The target is an HPP family protein from Paenibacillus.

Target sequence: MSKIRVVMVSLYLMVIYWASSHFPDVHTLFFPTLGAFCLLFLMRSFERTAWARISVGAVIGATVGNVLYSINPGPVTFFLNALLMITLITRMKWNAPPILAVAFIPYFSHPTTVWTLPLSVALSLSGLIATLWITETLERGLESRKDKEFELESGM

Starting minibinder sequence: SDPEEALEEAGDIELELALRYERREEEGGSEEELEEIDAELAVASVVFTAAMIKAGPEASFRNMLSMLSRLSN

Backbone model:
Amino acid sequence: MSKIRVVMVSLYLMVIYWASSHFPDVHTLFFPTLGAFCLLFLMRSFERTAWARISVGAVIGATVGNVLYSINPGPVTFFLNALLMITLITRMKWNAPPILAVAFIPYFSHPTTVWTLPLSVALSLSGLIATLWITETLERGLESRKDKEFELESGM
Amino acid sequence: SDPEEALEEAGDIELELALRYERREEEGGSEEELEEIDAELAVASVVFTAAMIKAGPEASFRNMLSMLSRLSN
């Protein structure tokens, strides 16, 4: 695990938490499942397109969960949400277990608005993807420098 | 106290399962093995999310940073 990836993602979390704390209109940018997505993207070897696919899946999950919760916050829609999201995750092969958790956020937080969470998820994960993209670029630079140092050390 | 303890436990389980997935993937684990771990991770992520909501944003932030710090070691 590259330490630079962990440091960069940690910095992103600090920024998003700070923004969530100081700007009440966007306090949901620090949504509960964000840490699980950070862990997922740090530990798995995903292509850049997979980051985008998973983020779209998370937005869909947030939307499904909020719509079902807004219709009826009872056990029937809870069951339908679970059934629908498990089916979608399996069929779309998002390979991202936290998407299920995002869909259930409204059932634990009891929101009064429908659109705040999907928008917050989209913005927060876009920022996470941007952070990882920048980190990947930095890793390439560091890897090139290490290759040069190795050649010099080995007398190549 | 009790909500933060539940959050810490849920976060530990989430991290443990994530590390197990990474280890099995590196060892050349079958798609079926990885999907089984993913199913466990999905349930763990729901529990973790519920614990984060119950503990509040400050405790959640501390838990997330602690978890990421353990990854760097």

All structures and binding effects described here are computed, and none has been measured.

## Mutant 1: position 45

Does the binder's p.Ser45Asp variant lose affinity for the target? No, it is predicted to gain affinity. Ser45, in the binder's second helix, only grazes target Ala36, Pro97, Pro98 and Ala101, whereas aspartate settles against Pro98. The slightly larger side chain may fill this space better, since no salt bridge appears to explain the gain. Binder Leu15 loses contact with target Leu39, but this mutant becomes the current lead.

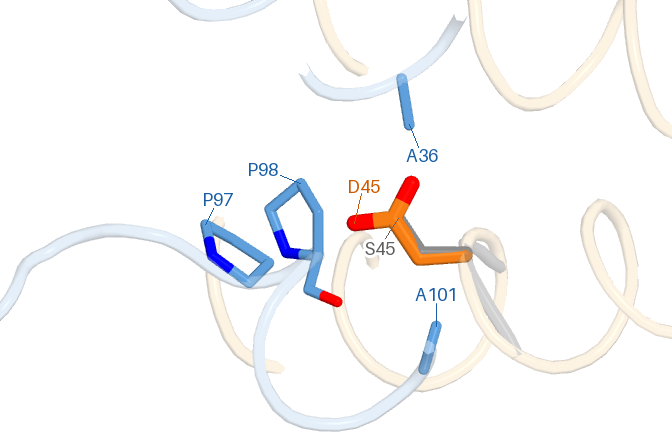
The p.Ser45Asp mutation near target Ala36, Pro97, Pro98 and Ala101, with the old side chain gray, the new one orange and target residues blue. These views use one predicted model apiece and draw its polar contacts as dashes; the discussion ignores those that don't recur across predictions.

## Mutant 2: positions 41, 48 and 68

What would you expect from p.Leu41Phe, p.Phe48Met and p.Leu68Tyr together? Expect weaker binding, so the current lead stays. Phe41 adds target Arg44 to its Pro97 contact, and Met48 reaches target Ala36 where phenylalanine had no stable partner. In the third helix, Tyr68 trades target Val9 and Ser10 for Leu13, Cys38, Leu39, Leu42 and a hydrogen bond to the Gly35 backbone. Binder Met67 and Leu71 both lose target Leu39, which suggests crowding, though no single mutation can be blamed.

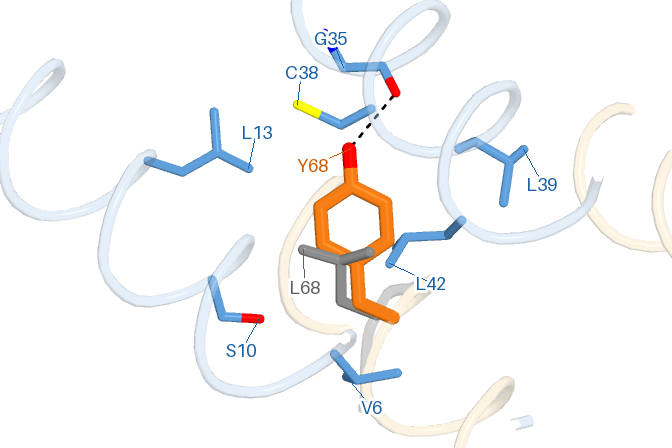
The p.Leu68Tyr mutation among target Ser10, Leu13, Gly35, Cys38, Leu39 and Leu42.

## Mutant 3: position 61

Should I worry that p.Phe61Leu might wreck binding? No, it seems to leave predicted binding alone. This third-helix phenylalanine lies against target Leu13, Met14, Tyr17 and Phe30, and leucine keeps all but Met14. A smaller hydrophobic side chain apparently covers the patch well enough. With nothing gained, the current lead keeps Phe61.

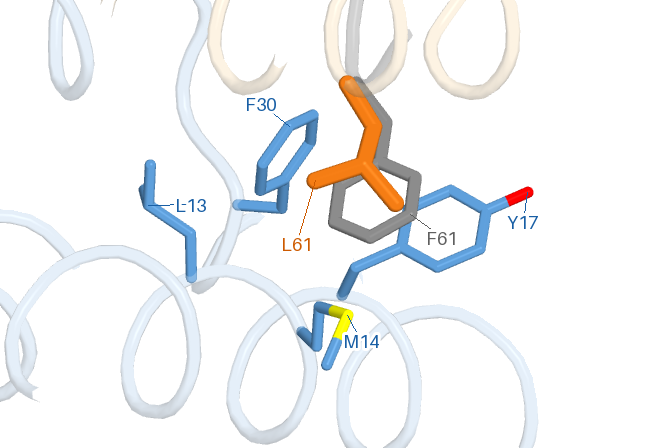
The p.Phe61Leu mutation beside target Leu13, Met14, Tyr17 and Phe30.

## Mutant 4: position 71

If p.Leu71Phe were made, would binding suffer? Yes, the prediction is that it would. Leu71, near the binder's C-terminus, rests on target Leu39 and Met43. Phenylalanine keeps these and adds Met1, Val6 and Leu42, while binder Leu68 slips off target Ser10. The wider hydrophobic contact looks favorable and does not explain the decline. Leu71 stays.

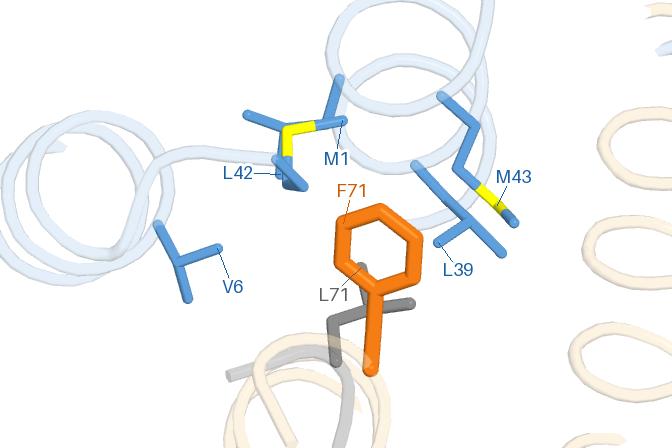
The p.Leu71Phe mutation among target Met1, Val6, Leu39, Leu42 and Met43.

## Mutant 5: position 72

Might the p.Ser72Asp variant be expected to bind more poorly? No, predicted binding is similar. Serine touches target Val6, while aspartate lies against target Lys3 without forming a salt bridge. Binder Leu68 again loses target Ser10. The end of the third helix seems tolerant of this exchange of partners, and the current lead is unchanged.

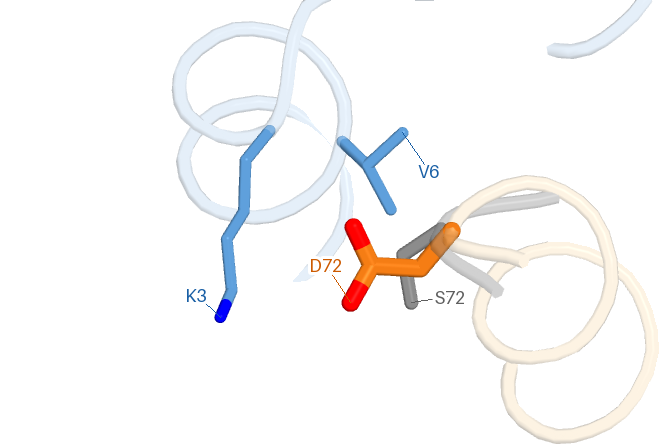
The p.Ser72Asp mutation near target Lys3 and Val6.

## Mutant 6: positions 19, 45 and 48

Are p.Leu19Gln, p.Asp45Ser and p.Phe48Arg together likely to make the binder stickier? No, it is predicted to be less sticky. Gln19, in the first helix, barely reaches the target Met43 that leucine packed against, and Ser45 gives up the firm contact with target Pro98. Arg48 gains a hydrogen bond to the target's Gly35 backbone but brings charge to a largely nonpolar surface. Undoing the earlier gain at 45 probably contributes, though the effects cannot be separated. The mutant is dropped.

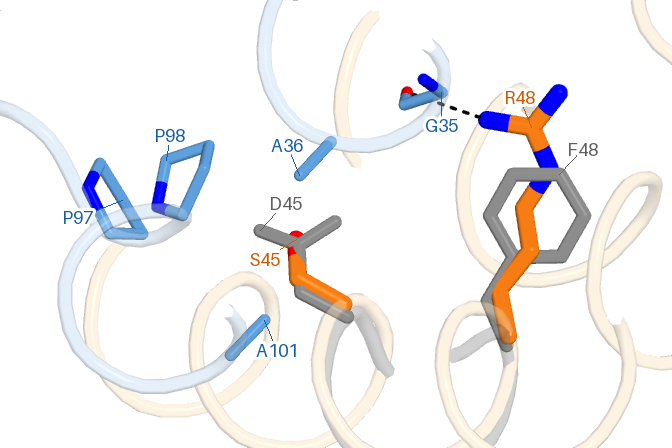
The p.Asp45Ser and p.Phe48Arg mutations near target Gly35, Ala36, Pro97, Pro98 and Ala101.

## Mutant 7: position 50

Does the p.Ala50Ser variant lose affinity? No, predicted affinity is preserved. Both alanine and serine sit against target Phe108 from the second helix. They are close in size, and the added hydroxyl seems neither to help nor to interfere. The current lead keeps Ala50.

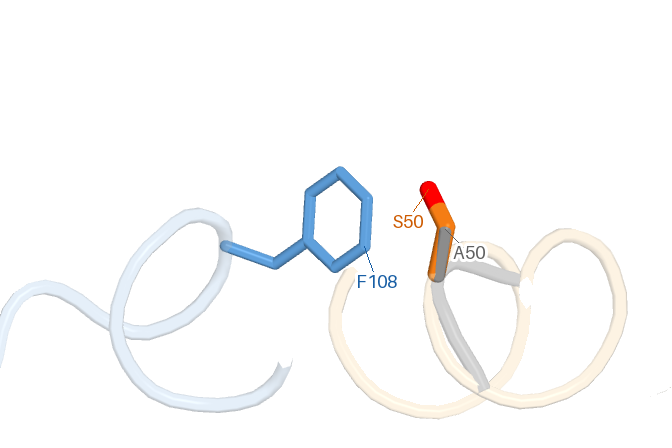
The p.Ala50Ser mutation next to target Phe108.

## Mutant 8: position 58

What would you expect if p.Glu58Gln were applied? Expect roughly unchanged binding. Glutamate and glutamine both only brush target Tyr17 from the start of the third helix, so the charge here probably matters little to the interface. Glu58 is retained.

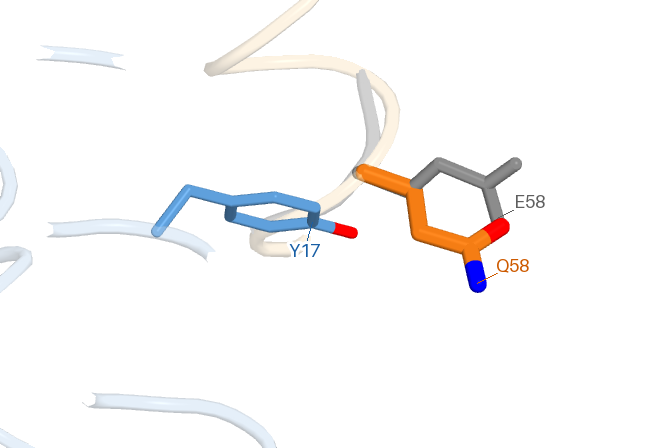
The p.Glu58Gln mutation near target Tyr17.

## Mutant 9: positions 21, 42 and 49

Is there reason to fear that p.Tyr21Ile, p.Ala42Val and p.Thr49Asp might wreck binding? Yes, binding is predicted to worsen greatly. Ile21 still meets target Arg44 and adds Met43, and Val42 stays on target Pro97. Thr49 hydrogen-bonds to target Thr33 and packs against Ile105, whereas Asp49 bonds to both the side chain and backbone of Thr33 and touches Pro32 in place of Ile105. Binder Leu19, Val46 and Ile53 also lose hydrophobic contacts. Burying a charge at 49 could be costly, as could losing the ring at 21, but neither is isolated here. The current lead stands.

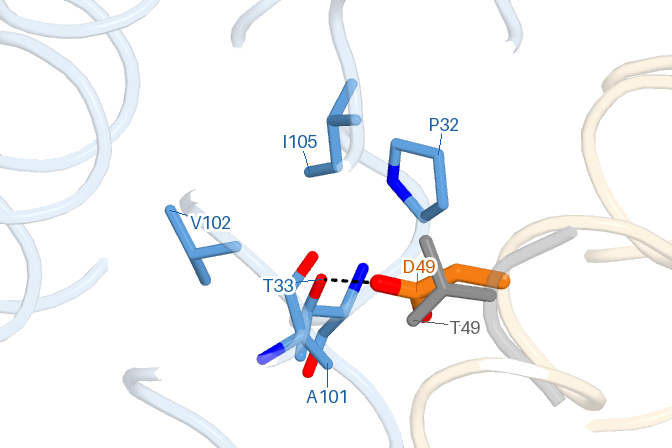
The p.Thr49Asp mutation among target Pro32, Thr33, Ala101, Val102 and Ile105.

## Mutant 10: positions 42, 68 and 71

If p.Ala42Gly, p.Leu68Ala and p.Leu71Phe were made, would binding suffer? Yes, predicted binding suffers badly. Gly42 loses alanine's firm contact with target Pro97, and Ala68 only skims the area where leucine met target Val9 and Ser10. Phe71 keeps target Met43 but exchanges Leu39 for Val6 and Leu42. Phe71 alone did less harm, so the shortened side chains probably add to the loss by leaving gaps, and glycine may also loosen the helix. None is carried forward.

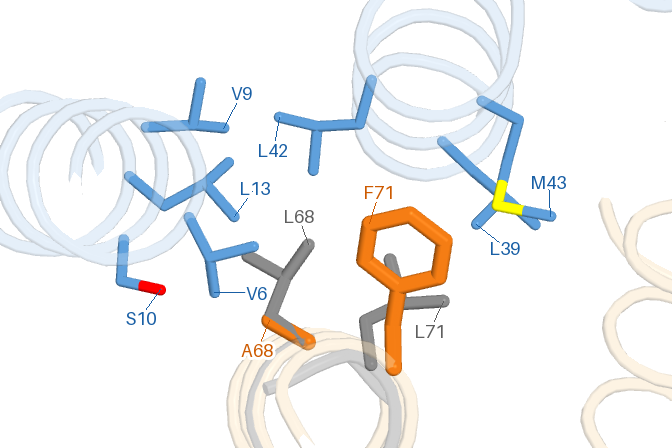
The p.Leu71Phe and p.Leu68Ala mutations near target Val6, Val9, Ser10, Leu39, Leu42 and Met43.

## Mutant 11: position 21

Might the p.Tyr21Glu variant be expected to bind more poorly? Yes, far poorer binding is expected. Tyr21, in the first helix, lies against target Arg44, and glutamate replaces that packing with a salt bridge. Binder Asp38 already pairs with this arginine in the starting design, so another acid may add little while sacrificing the ring's broad surface. The current lead keeps its tyrosine.

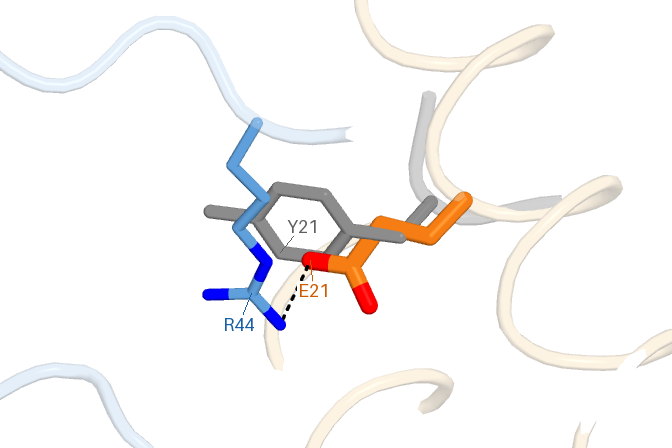
The p.Tyr21Glu mutation beside target Arg44.

## Mutant 12: position 71

Is p.Leu71Tyr likely to make the binder stickier? No, predicted binding is about the same. Tyrosine keeps leucine's contacts with target Leu39 and Met43 and adds Val6. Since phenylalanine fared worse here, ring size alone cannot be the problem, and the contacts do not show why the two differ. Leu71 remains.

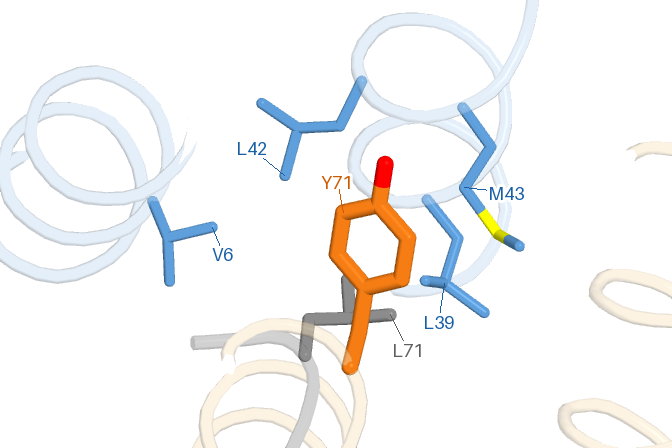
The p.Leu71Tyr mutation among target Val6, Leu39, Leu42 and Met43.

## Mutant 13: positions 2, 14 and 22

Does a variant with p.Asp2Gly, p.Glu14Ser and p.Glu22Arg lose affinity? No, it gains predicted affinity and becomes the current lead. All lie in the first helix. Position 2 has no lasting target contact either way, Ser14 grazes target Leu39 much as glutamate did, and Arg22 keeps the contact with target Met43. Elsewhere, binder Phe48 settles onto target Gly35 and Ala36, while binder Thr49 loses its hydrogen bond to target Thr33. Removing negative charge from a very acidic binder may help, but the credit belongs to the set.

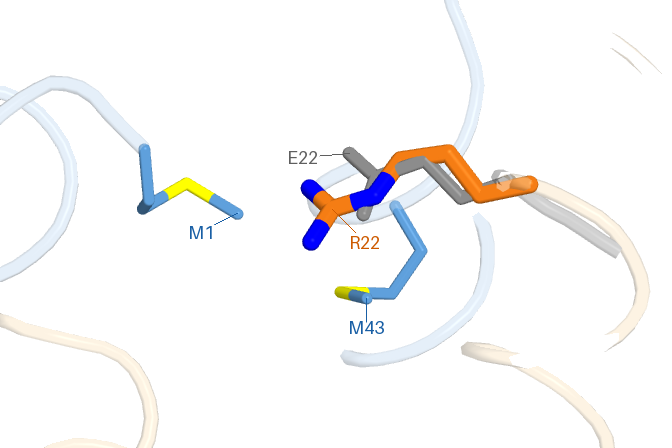
The p.Glu22Arg mutation near target Met1 and Met43.

## Mutant 14: position 21

What would you expect from p.Tyr21His? Expect binding to stay much as it is. Histidine packs against target Arg44 as tyrosine does. Set beside the large predicted loss with glutamate, this suggests that a flat ring suits the arginine better than an acid does. The current lead retains Tyr21.

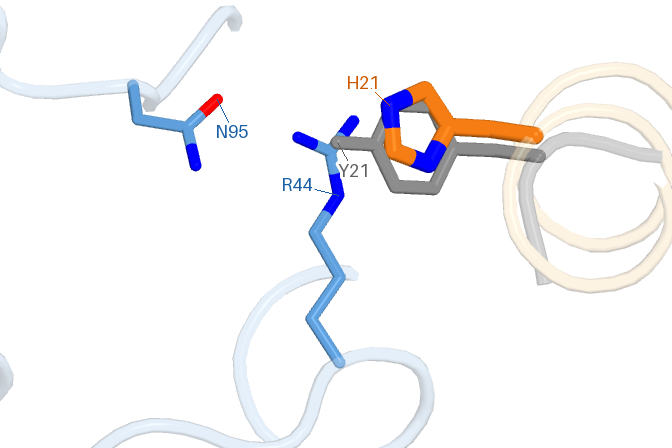
The p.Tyr21His mutation near target Arg44 and Asn95.

## Mutant 15: position 52

Should I be concerned that p.Met52His might ruin binding? No, little change is predicted. Met52, late in the second helix, touches target Pro32 and Gly35, and histidine keeps Pro32 while exchanging Gly35 for Phe31. Either side chain seems able to cover this target loop, and methionine stays.

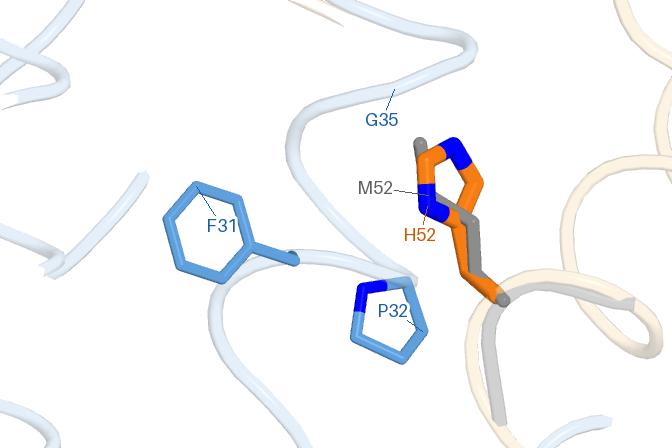
The p.Met52His mutation beside target Phe31, Pro32 and Gly35.

## Mutant 16: position 48

If p.Phe48Trp were made, would binding suffer? No, predicted binding actually improves. Phe48 lies over target Gly35 and Ala36, whose small size leaves room for a broad ring. Tryptophan covers both and extends to Leu39. Binder Leu15 also regains target Leu39, and binder Thr49 recovers its hydrogen bond to target Thr33, although a few neighboring contacts lapse. Fuller coverage of this nonpolar patch probably explains the gain, and the mutant becomes the current lead.

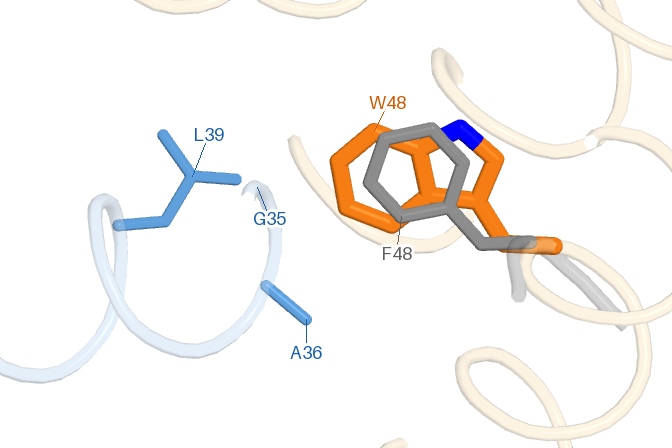
The p.Phe48Trp mutation over target Gly35, Ala36 and Leu39.

## Mutant 17: positions 45, 46 and 48

Might a variant with p.Asp45Ser, p.Val46Ile and p.Trp48Phe be expected to bind more poorly? Yes, poorer binding is expected. Ser45 loosens the contact with target Pro98, and Phe48 keeps target Gly35 but loses Ala36 and Leu39. Ile46 meets the same target residues as valine, namely Leu100, Ala101, Phe104 and Phe108. The reversions at 45 and 48 are the likelier causes, since each undoes a mutation that helped on its own. The current lead is kept.

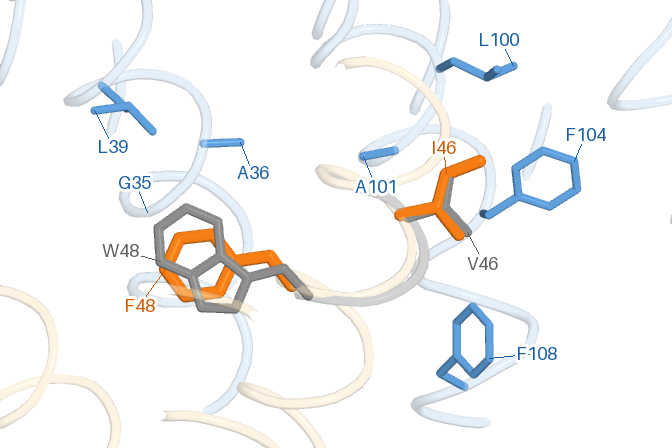
The p.Val46Ile and p.Trp48Phe mutations near target Gly35, Ala36, Leu39, Leu100, Ala101, Phe104 and Phe108.

## Mutant 18: position 57

Is p.Pro57Asp likely to make the binder stickier? No, predicted binding is essentially unchanged. Proline, at the start of the third helix, lightly touches target Tyr17 and Phe30, whereas aspartate hydrogen-bonds to target Ser20 and rests on Phe31. Meanwhile, binder Asp45 moves off target Pro98 and binder Thr49 loses its bond to target Thr33. The gains and losses may cancel, and Pro57 stays.

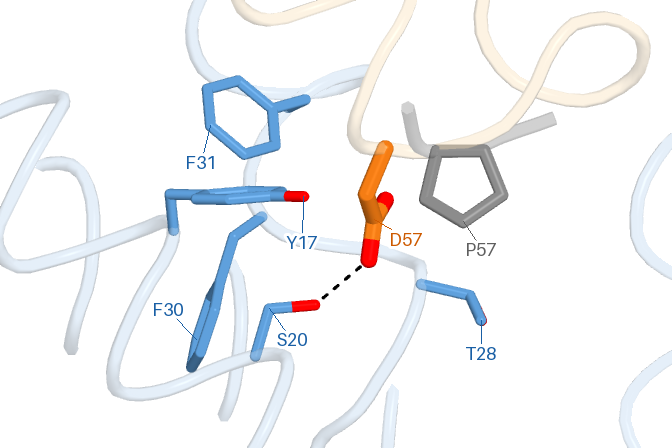
The p.Pro57Asp mutation among target Tyr17, Ser20, Thr28, Phe30 and Phe31.

## What the target wants

The best design is mutant 16, which carries p.Asp2Gly, p.Glu14Ser, p.Glu22Arg, p.Ser45Asp and p.Phe48Trp. It is predicted to bind far better than the starting design, with a confidently modelled interface.

Final sequence: SGPEEALEEAGDISLELALRYRRREEEGGSEEELEEIDAELAVADVVWTAAMIKAGPEASFRNMLSMLSRLSN

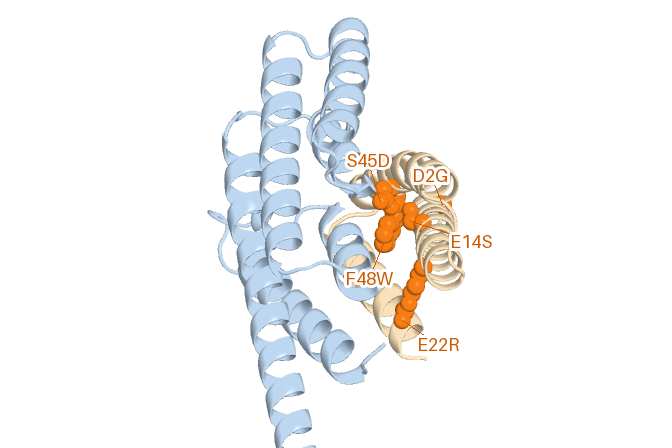
The whole final complex, with the target pale blue, the binder pale orange and side chains that differ from the start shown as orange spheres.

The predictions favor a mostly hydrophobic, closely fitted interface. In the binder's second helix, they favor aspartate at 45 against target Pro98 and tryptophan at 48 over target Gly35, Ala36 and Leu39. Binder Val46, Thr49 and Ile53 cover the target surface from Leu100 to Ser109, with Thr49 also bonding to target Thr33.

Target Arg44 is best served, in these models, by a ring at binder position 21, either tyrosine or histidine, alongside the salt bridge from binder Asp38. Binder Ala18, Leu19 and Arg22 gather around target Met43, and the less acidic first helix is favored as a set. In the third helix, nonpolar residues at 61, 64, 65, 68 and 71 carry the contact with target Leu13, Phe30, Leu39, Met43 and their neighbors. Binder positions 50, 52, 57, 58, 61 and 72 tolerate the substitutions tried.

The predictions argue against glutamate at 21 and phenylalanine at 71. Less certainly, because these came only in combinations, they disfavor charge at 48 or 49, glutamine at 19, and replacing Ala42 or Leu68 with something smaller or bulkier. Added hydrogen bonds and salt bridges do not reliably improve predicted binding, especially when they displace existing packing.